A binder for this site has a mixed surface to match: exposed aromatic and aliphatic side chains lie among charged groups and loops whose backbones offer hydrogen bonds. The problem is to cover the greasy parts without leaving polar groups stranded. The target is a phosphotyrosine protein phosphatase I domain-containing protein from the Asgard group, and the binder is a 71-residue minibinder.

Target sequence: MRRVLFLCTGNSARSQMAEALLKHLGGTEYEVRSAGTKPQTHVNPFAIEVLKERGVPTEGLYPKLVNDFVNQEFDLVVTVCDSARQVCPHFPNAKQMEHWSLEDPAAFEGAYDEILFTFRETLEDIEGKIRNRILN

Starting binder sequence: MTIEEYIKEFLKSGEFKDLNEFALKFFKSLDEFGAYEDIKKEFKEKGYSGEAFYDKMYEYLFEAYEEKLAQ

Structure prediction before any mutation:
Amino acid sequence: MRRVLFLCTGNSARSQMAEALLKHLGGTEYEVRSAGTKPQTHVNPFAIEVLKERGVPTEGLYPKLVNDFVNQEFDLVVTVCDSARQVCPHFPNAKQMEHWSLEDPAAFEGAYDEILFTFRETLEDIEGKIRNRILN
Amino acid sequence: MTIEEYIKEFLKSGEFKDLNEFALKFFKSLDEFGAYEDIKKEFKEKGYSGEAFYDKMYEYLFEAYEEKLAQ
């Protein structure tokens, strides 16, 4: 079983979508968590919606503080936003670290359908990264 | 009318499976009435943009939804 941690600042959108998607695609071979350096209080409802559109389970997703994980062992730690990379504490027990520079879909300003489309595109980008960098 | 009062009236006007469906339909209704961009600008001026906008709005939606469930 491989243990993977996704890190973002707010842990409400990008890292949540990555956690949920890898849990779904990787199955029982993966233990997946996500956390934030300054977690929000809720998972973004557009993130939940686009996961549901893909049939990805969303039960139990919630923002978590990175400090709860710094003393745990992980096979892979991935920072998914540039601000988390800059302020993320060292993970001395991580076997490997990666950085994925993902745009923040929550920062997009547009109409409702354009926002939803932006979250869908972000999820597709995350899926590509997961398949090319983790599952292979 | 405050954003809180508008949210409560929207919640009365429909049936929702869960909080997430309520939130998304609320955001869609703001867009359909042409209010979504104005509300986003107002919150941005108060320091709530990007993730913080959604988090703050979700707080209002959560409070209204939980109050209805308690009835």
């Amino acid at each position: 079983m491989r243990r993977v941690l996704f890190l973002c600042t707010g842990n409400s959108a990008r890292s949540q979508m990555a956690e949920a998607l890898l849990k779904h695609l990787g199955g029982t071979e993966y233990e997946v968590r996500s956390a934030g350096t300054k977690p929000q209080t809720h998972v973004n409802p557009f993130a939940i919606e686009v996961l549901k559109e893909r049939g990805v389970p969303t039960e139990g997703l919630y923002p978590k503080l990175v400090n709860d994980f710094v003393n745990q062992e992980f096979d892979l730690v991935v920072t998914v936003c540039d601000s988390a990379r800059q302020v993320c504490p060292h993970f001395p027990n991580a076997k490997q670290m990666e950085h994925w520079s993902l745009e923040d879909p929550a920062a997009f300003e547009g109409a409702y359908d354009e926002i939803l489309f932006t979250f869908r595109e972000t999820l597709e980008d995350i899926e590509g990264k997961i398949r090319n960098r983790i599952l292979n | 009318m405050t954003i809180e009062e508008y949210i409560k009236e929207f919640l009365k006007s429909g049936e929702f499976k869960d909080l997430n469906e309520f939130a998304l339909k609320f955001f869609k209704s703001l867009d359909e009435f042409g209010a979504y961009e104005d509300i986003k600008k107002e919150f941005k001026e108060k320091g709530y943009s990007g993730e913080a906008f959604y988090d703050k709005m979700y707080e209002y939606l959560f409070e209204a939804y939980e109050e209805k469930l308690a009835q």

Every structure and effect here comes from a computer prediction of the interface, not from measurement. Each variant makes one swap in the working design, meaning the best binder so far.

## Variant 1: L19→F

Q: Is the L19→F variant a stronger binder than the starting design?

A: No, it is predicted to be much weaker. Binder position 19, in helix 2, makes no steady target contact as either leucine or phenylalanine, so contacts do not explain the loss. The larger ring may disturb the binder's own packing.

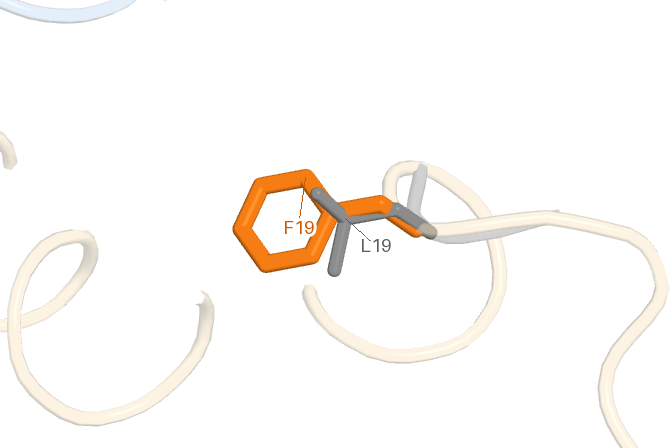
The L19→F swap, with the old side chain in gray and the new in orange; target residues, blue in other close-ups, are too distant to draw. The close-ups each come from a single predicted structure, whose polar contacts are dashed; the description keeps to bonds found in a majority of the models.

## Variant 2: L24→S

Q: Is L24→S a gain, a loss or neutral for binding?

A: A large predicted loss. The binder's L24, in helix 2, rests against target P45, F46 and E49. With serine there, the binder cannot be placed on the target with confidence. A small hydroxyl side chain probably cannot replace leucine's nonpolar cover over the proline and phenylalanine rings.

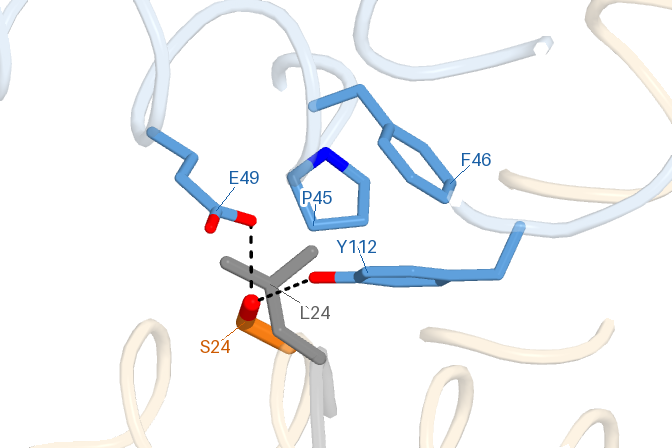
The L24→S swap beside target P45, F46, E49 and Y112.

## Variant 3: Y58→F

Q: Y58→F: keep or toss?

A: Toss; predicted binding worsens. The binder's Y58, in helix 4, lies against target H42 and P45, whereas phenylalanine sits on N44, P45 and F46. Elsewhere some contacts form, but binder D18 loses its salt bridge to target K52 and binder N20 its hydrogen bond to the P45 backbone. The hydroxyl may help position the ring, although it shows no hydrogen bond to the target.

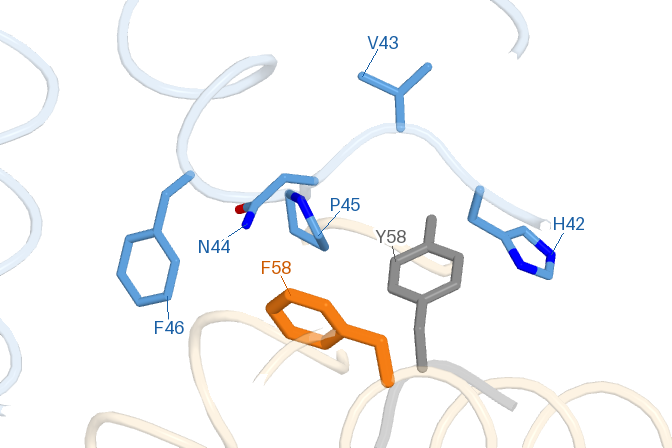
The Y58→F swap beside target H42, N44, P45 and F46.

## Variant 4: F27→L

Q: Does F27→L strengthen or weaken the complex?

A: Neither; modelled binding is about the same. At this helix 2 position, leucine touches target F46 and Y112 just as phenylalanine does, which suggests that nonpolar bulk matters more than aromaticity. Binder K40 gains a hydrogen bond to the target's G110 backbone, while the binder's D18 salt bridge and N20 hydrogen bond disappear. The working design keeps F27.

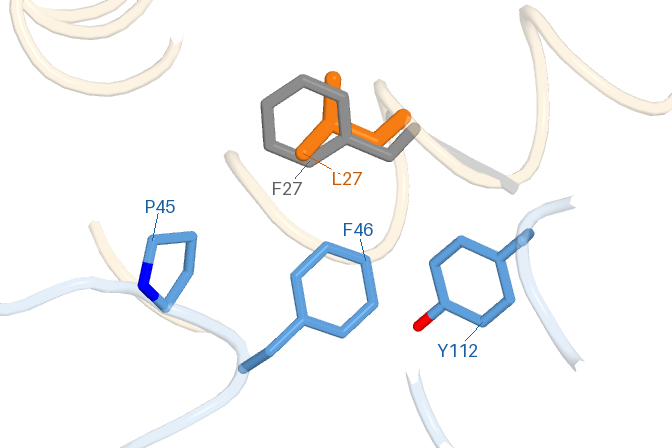
The F27→L swap beside target P45, F46 and Y112.

## Variant 5: Y65→W

Q: Does Y65→W make a stronger binder than the working design?

A: Yes, it is predicted to be stronger, and W65 joins the working design. Neither residue at this helix 4 position touches the target steadily. Elsewhere, binder E51 gains a hydrogen bond to the target's G10 backbone, and binder E37 comes near the similarly charged target E109. The benefit appears indirect, perhaps because the larger ring adjusts how the binder's helices sit together.

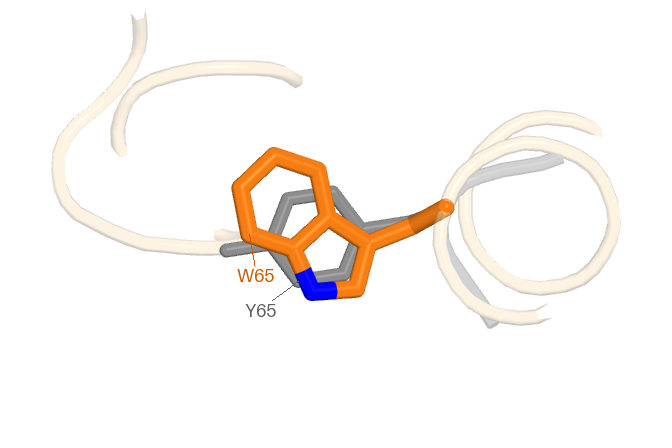
The Y65→W swap, with no target residue near enough to draw.

## Variant 6: N20→A

Q: Does N20→A count as a gain, a loss or neutral?

A: A large loss in computed binding. The binder's N20, in helix 2, hydrogen-bonds to the backbone of target P45 and nestles against P45 and I48. Alanine has no amide to donate that bond and only grazes I48, so the swap probably removes both a polar anchor and a close fit.

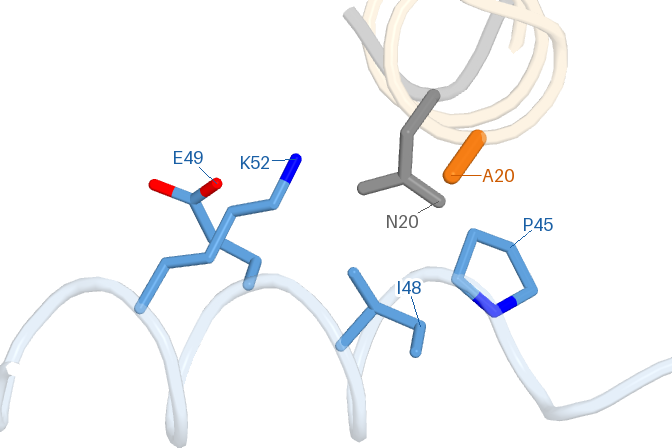
The N20→A swap beside target P45, I48, E49 and K52.

## Variant 7: L19→F with W65

Q: L19→F, now alongside W65: keep or toss?

A: Toss; predicted binding again worsens sharply. Binder position 19 still has no steady target contact, but its neighbours suffer: D18 loses its salt bridge to target K52, N20 its hydrogen bond to target P45, and A23 its contact with that proline. Binder F62 newly meets target H42. The extra bulk plausibly displaces the start of helix 2.

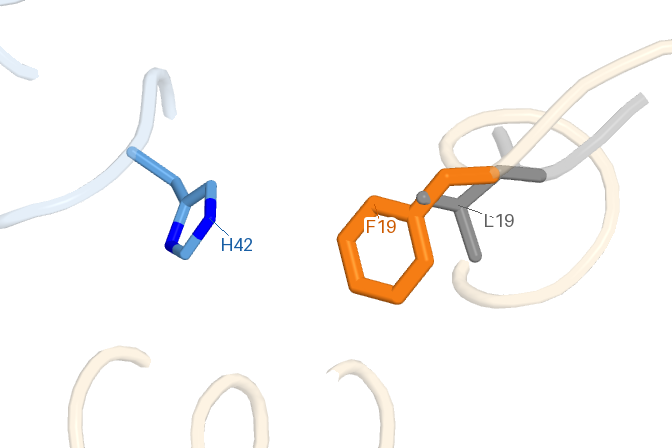
The L19→F swap, shown with target H42.

## Variant 8: Y54→S

Q: Does Y54→S strengthen or weaken the complex?

A: It weakens the modelled complex. The binder's Y54, in helix 4, lies across target N44, F46 and A106. Serine still touches F46 and forms hydrogen bonds with N44 and the A106 backbone, but the binder shifts on the target and exchanges several other contacts. The new bonds apparently do not repay the loss of the broad ring.

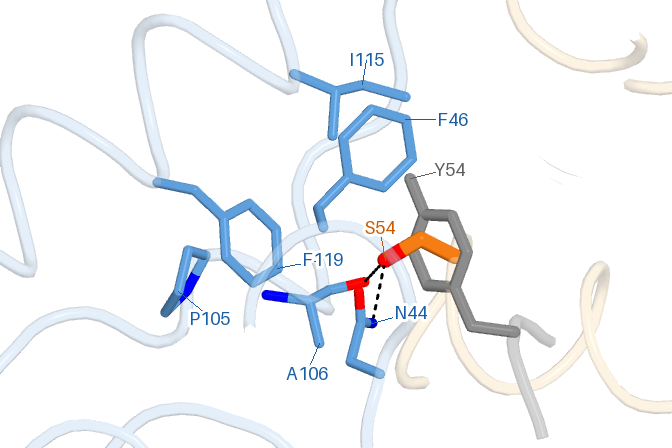
The Y54→S swap beside target N44, F46, P105 and A106.

## Variant 9: D31→V

Q: Is the D31→V variant a stronger binder than the working design?

A: No, it is expected to be far weaker. The binder's D31, in helix 2, touches target A111 and Y112 and hydrogen-bonds to the Y112 backbone. Valine retains only the packing against Y112. A carboxylate can accept a bond from a backbone NH and valine's side chain cannot, which likely accounts for much of the loss.

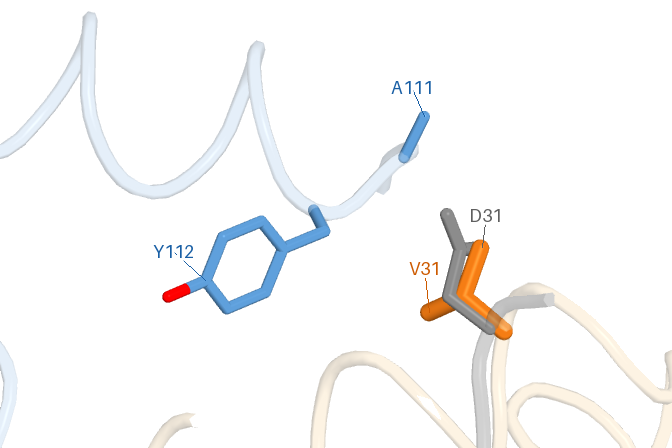
The D31→V swap beside target A111 and Y112.

## Variant 10: E51→S

Q: Gain, loss or neutral: which describes E51→S?

A: Loss, and the predicted drop is large. The binder's E51, in helix 4, hydrogen-bonds to the target's G10 backbone and touches Q40 and A106, while sitting near the acidic D104. Serine removes that charge conflict and makes a backbone hydrogen bond with A106, but reaches neither G10 nor Q40. Glutamate's reach seems to be worth more than the repulsion costs.

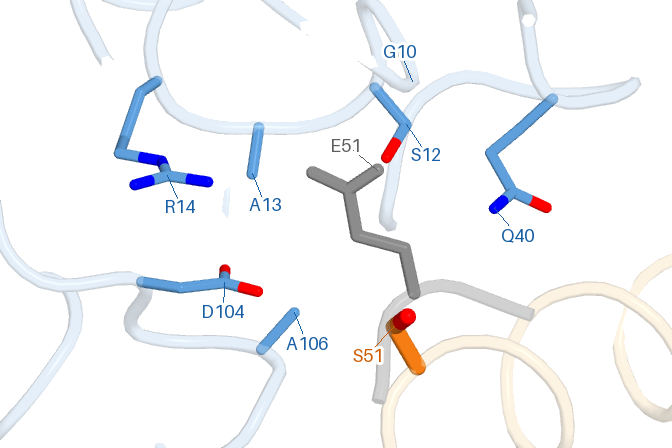
The E51→S swap beside target G10, S12, R14, Q40, D104 and A106.

## Variant 11: Y58→R

Q: For binding, is Y58→R one to keep or toss?

A: Toss; computed binding is much worse. Arginine in binder helix 4 retains tyrosine's contact with target H42 but gives up P45. Phenylalanine, which stays on P45, does less harm in the starting design. Together these suggest that the proline is best met by an aromatic ring, which a flexible, charged chain imitates poorly.

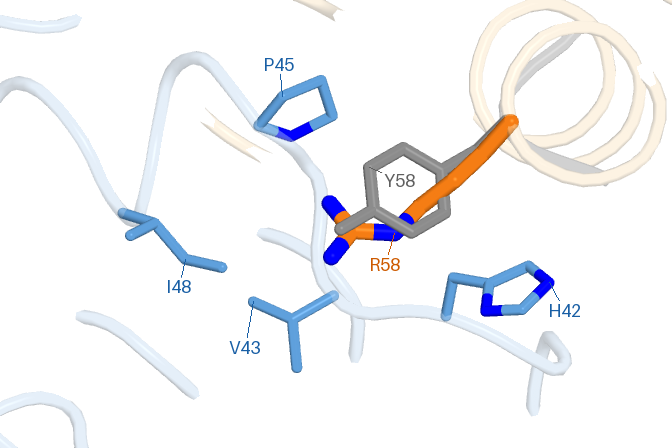
The Y58→R swap beside target H42, V43, P45 and I48.

## Variant 12: D55→N

Q: Does D55→N tighten or loosen the complex?

A: It is predicted to loosen it. The binder's D55, in helix 4, touches target Q40 and T41 and hydrogen-bonds to the T41 side chain and the T41 and H42 backbones. Asparagine bonds to the same partners and to Q40 too, so the contacts alone do not explain the result. A charged carboxylate may simply accept stronger hydrogen bonds from this loop than a neutral amide.

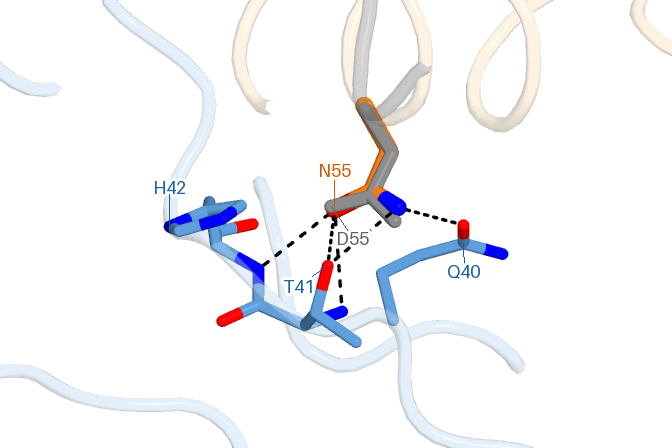
The D55→N swap beside target Q40, T41 and H42.

## Variant 13: K28→V

Q: Does the K28→V variant bind more strongly than the working design?

A: No, far more weakly in the prediction. The binder's K28, in helix 2, leans on target Y112, and with valine no reliable binding arrangement emerges. Lysine's long hydrocarbon stem can lie along an aromatic ring. Valine is shorter and less suited to a helix, and either feature could contribute.

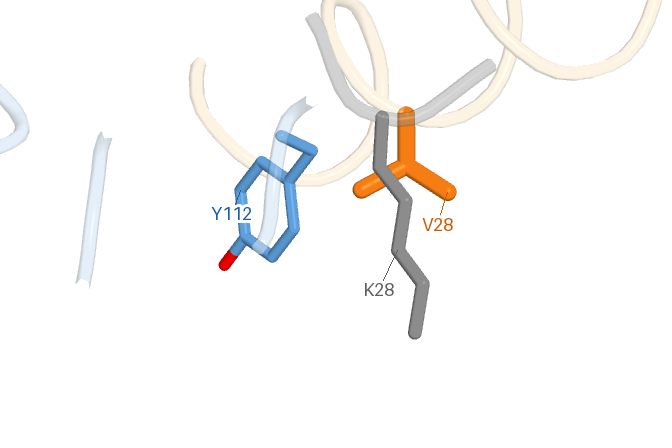
The K28→V swap beside target Y112.

## Variant 14: F27→R

Q: Is F27→R a gain, a loss or neutral for binding?

A: A predicted loss. Arginine in binder helix 2 still meets target F46 and Y112 and adds a hydrogen bond to the G110 backbone. Among other changes, binder K40 gains a salt bridge to target E109, while binder D31 and Y36 lose their packing against target Y112 and I115, respectively. Since leucine is tolerated here, the likely trouble is a charge in a nonpolar patch.

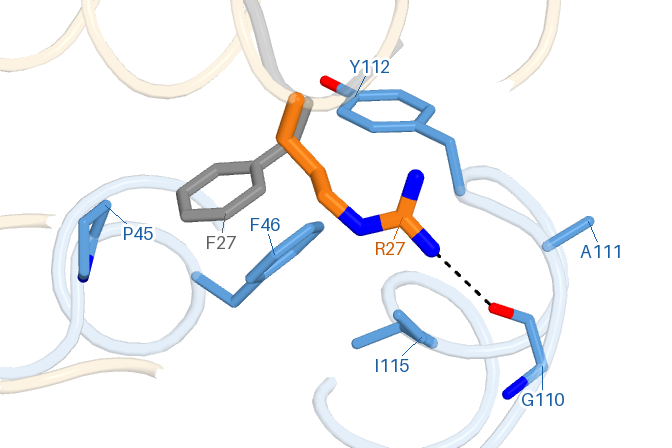
The F27→R swap beside target F46, G110, Y112 and I115.

## Variant 15: K28→I

Q: K28→I: keep or toss?

A: Toss; modelled binding falls steeply. Where the binder's lysine rests on target Y112, isoleucine yields no trustworthy placement of the binder, so there are no new contacts to interpret. Like valine, it is uncharged and branches close to the backbone. The two swaps cannot tell us whether length, charge or helix preference matters most.

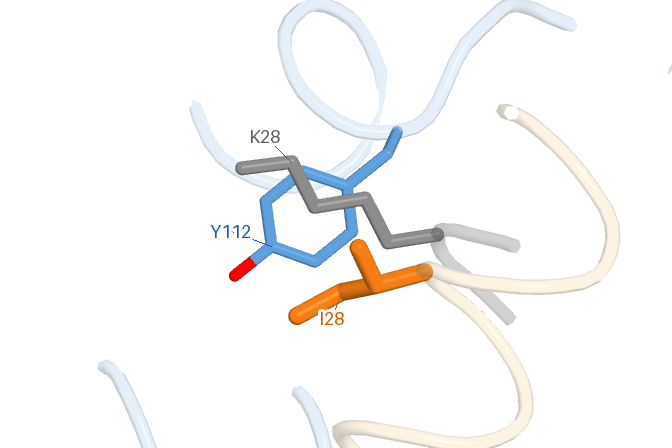
The K28→I swap beside target Y112.

## Variant 16: E37→Q

Q: Does E37→Q strengthen or weaken the complex?

A: It strengthens the predicted complex, and Q37 joins W65 in the working design. The binder's E37, in helix 3, holds a negative charge near target E109. Glutamine is similar in size but neutral, and its amide hydrogen-bonds to the target's G110 backbone. Both the relief of repulsion and the new bond probably help. Binder E51 loses its bond to target G10, so that bond appears dispensable.

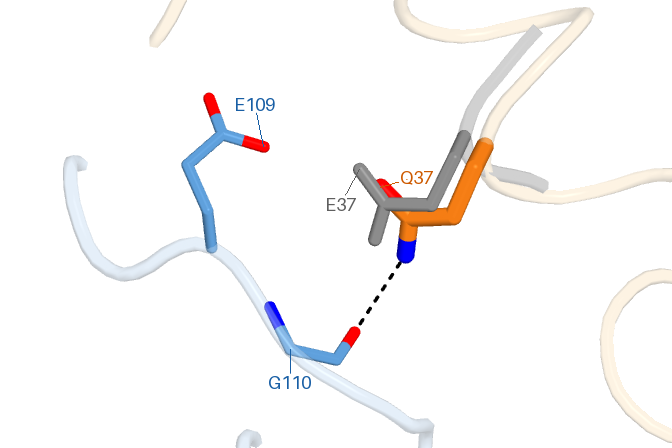
The E37→Q swap beside target E109 and G110.

## Variant 17: Y54→Q

Q: Is the Y54→Q variant a stronger binder than the working design?

A: No, it is computed to be much weaker. Glutamine in binder helix 4 preserves contact with target F46 and A106 and hydrogen-bonds to N44. Binder E51 gains hydrogen bonds, but the binder's D18 salt bridge, N20 hydrogen bond and F27 contact with target Y112 all go. As with serine, a polar replacement seems unable to seat the binder as the ring does.

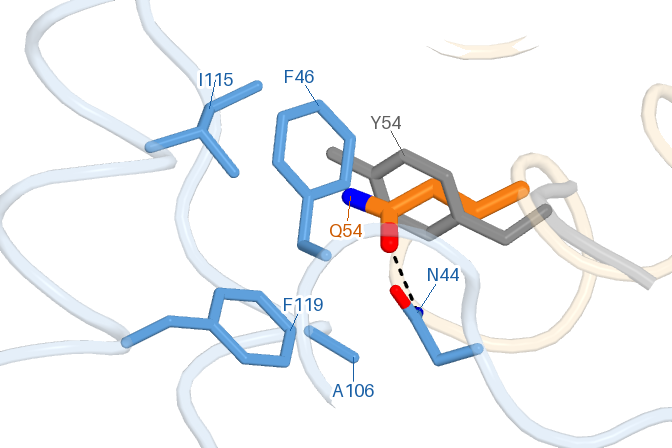
The Y54→Q swap beside target N44, F46 and A106.

## Variant 18: N20→A with Q37 and W65

Q: With Q37 and W65 in place, is N20→A a gain, a loss or neutral?

A: Again a large predicted loss. Alanine in binder helix 2 rests against target I48 but lacks asparagine's packing and hydrogen bond at P45. A new bond from binder E51 to target S12 does not make up the difference. The repeated result suggests that the hold on P45 is what matters.

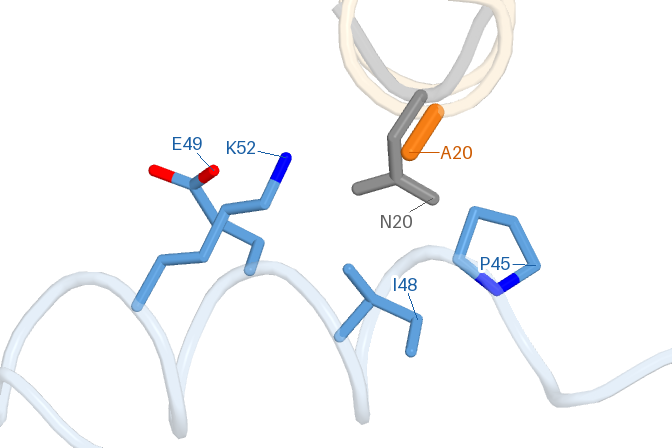
The N20→A swap, shown with target P45, I48, E49 and K52.

## What this target wants

The best design overall carries Y65→W and E37→Q. It is predicted to bind better than the start, and its interface is modelled with confidence.

Final binder sequence: MTIEEYIKEFLKSGEFKDLNEFALKFFKSLDEFGAYQDIKKEFKEKGYSGEAFYDKMYEYLFEAWEEKLAQ

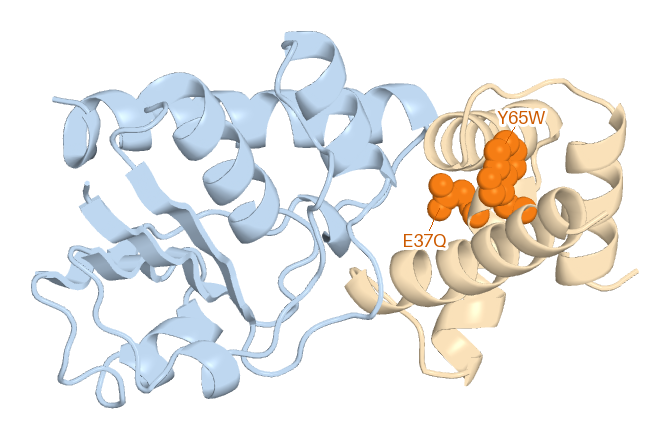
The whole final complex, with the target in pale blue, the binder in pale orange and the changed side chains, Q37 and W65, as orange spheres.

The predictions favor nonpolar cover over target P45, F46 and Y112. On the binder, that means leucine at 24, phenylalanine or leucine at 27, tyrosines at 54 and 58, and the long lysine at 28. Around this patch they favor polar side chains that bond to the target's backbone: binder N20 to P45, D31 to Y112, Q37 to G110, and D55 to T41 and H42. They also prefer glutamate to serine at binder position 51 and, away from direct contact, leucine at 19 and tryptophan at 65.

The predictions disfavor trading the binder's packing residues at 24, 27, 54 and 58 for small polar, amide or charged ones, even when new hydrogen bonds appear. They also argue against phenylalanine at 19, valine or isoleucine at 28, and nonpolar replacements at 20 and 31. Charge is best judged locally: the modelled interface prefers an acid at binder position 55, facing hydrogen bond donors, and a neutral amide at 37, near the target's E109.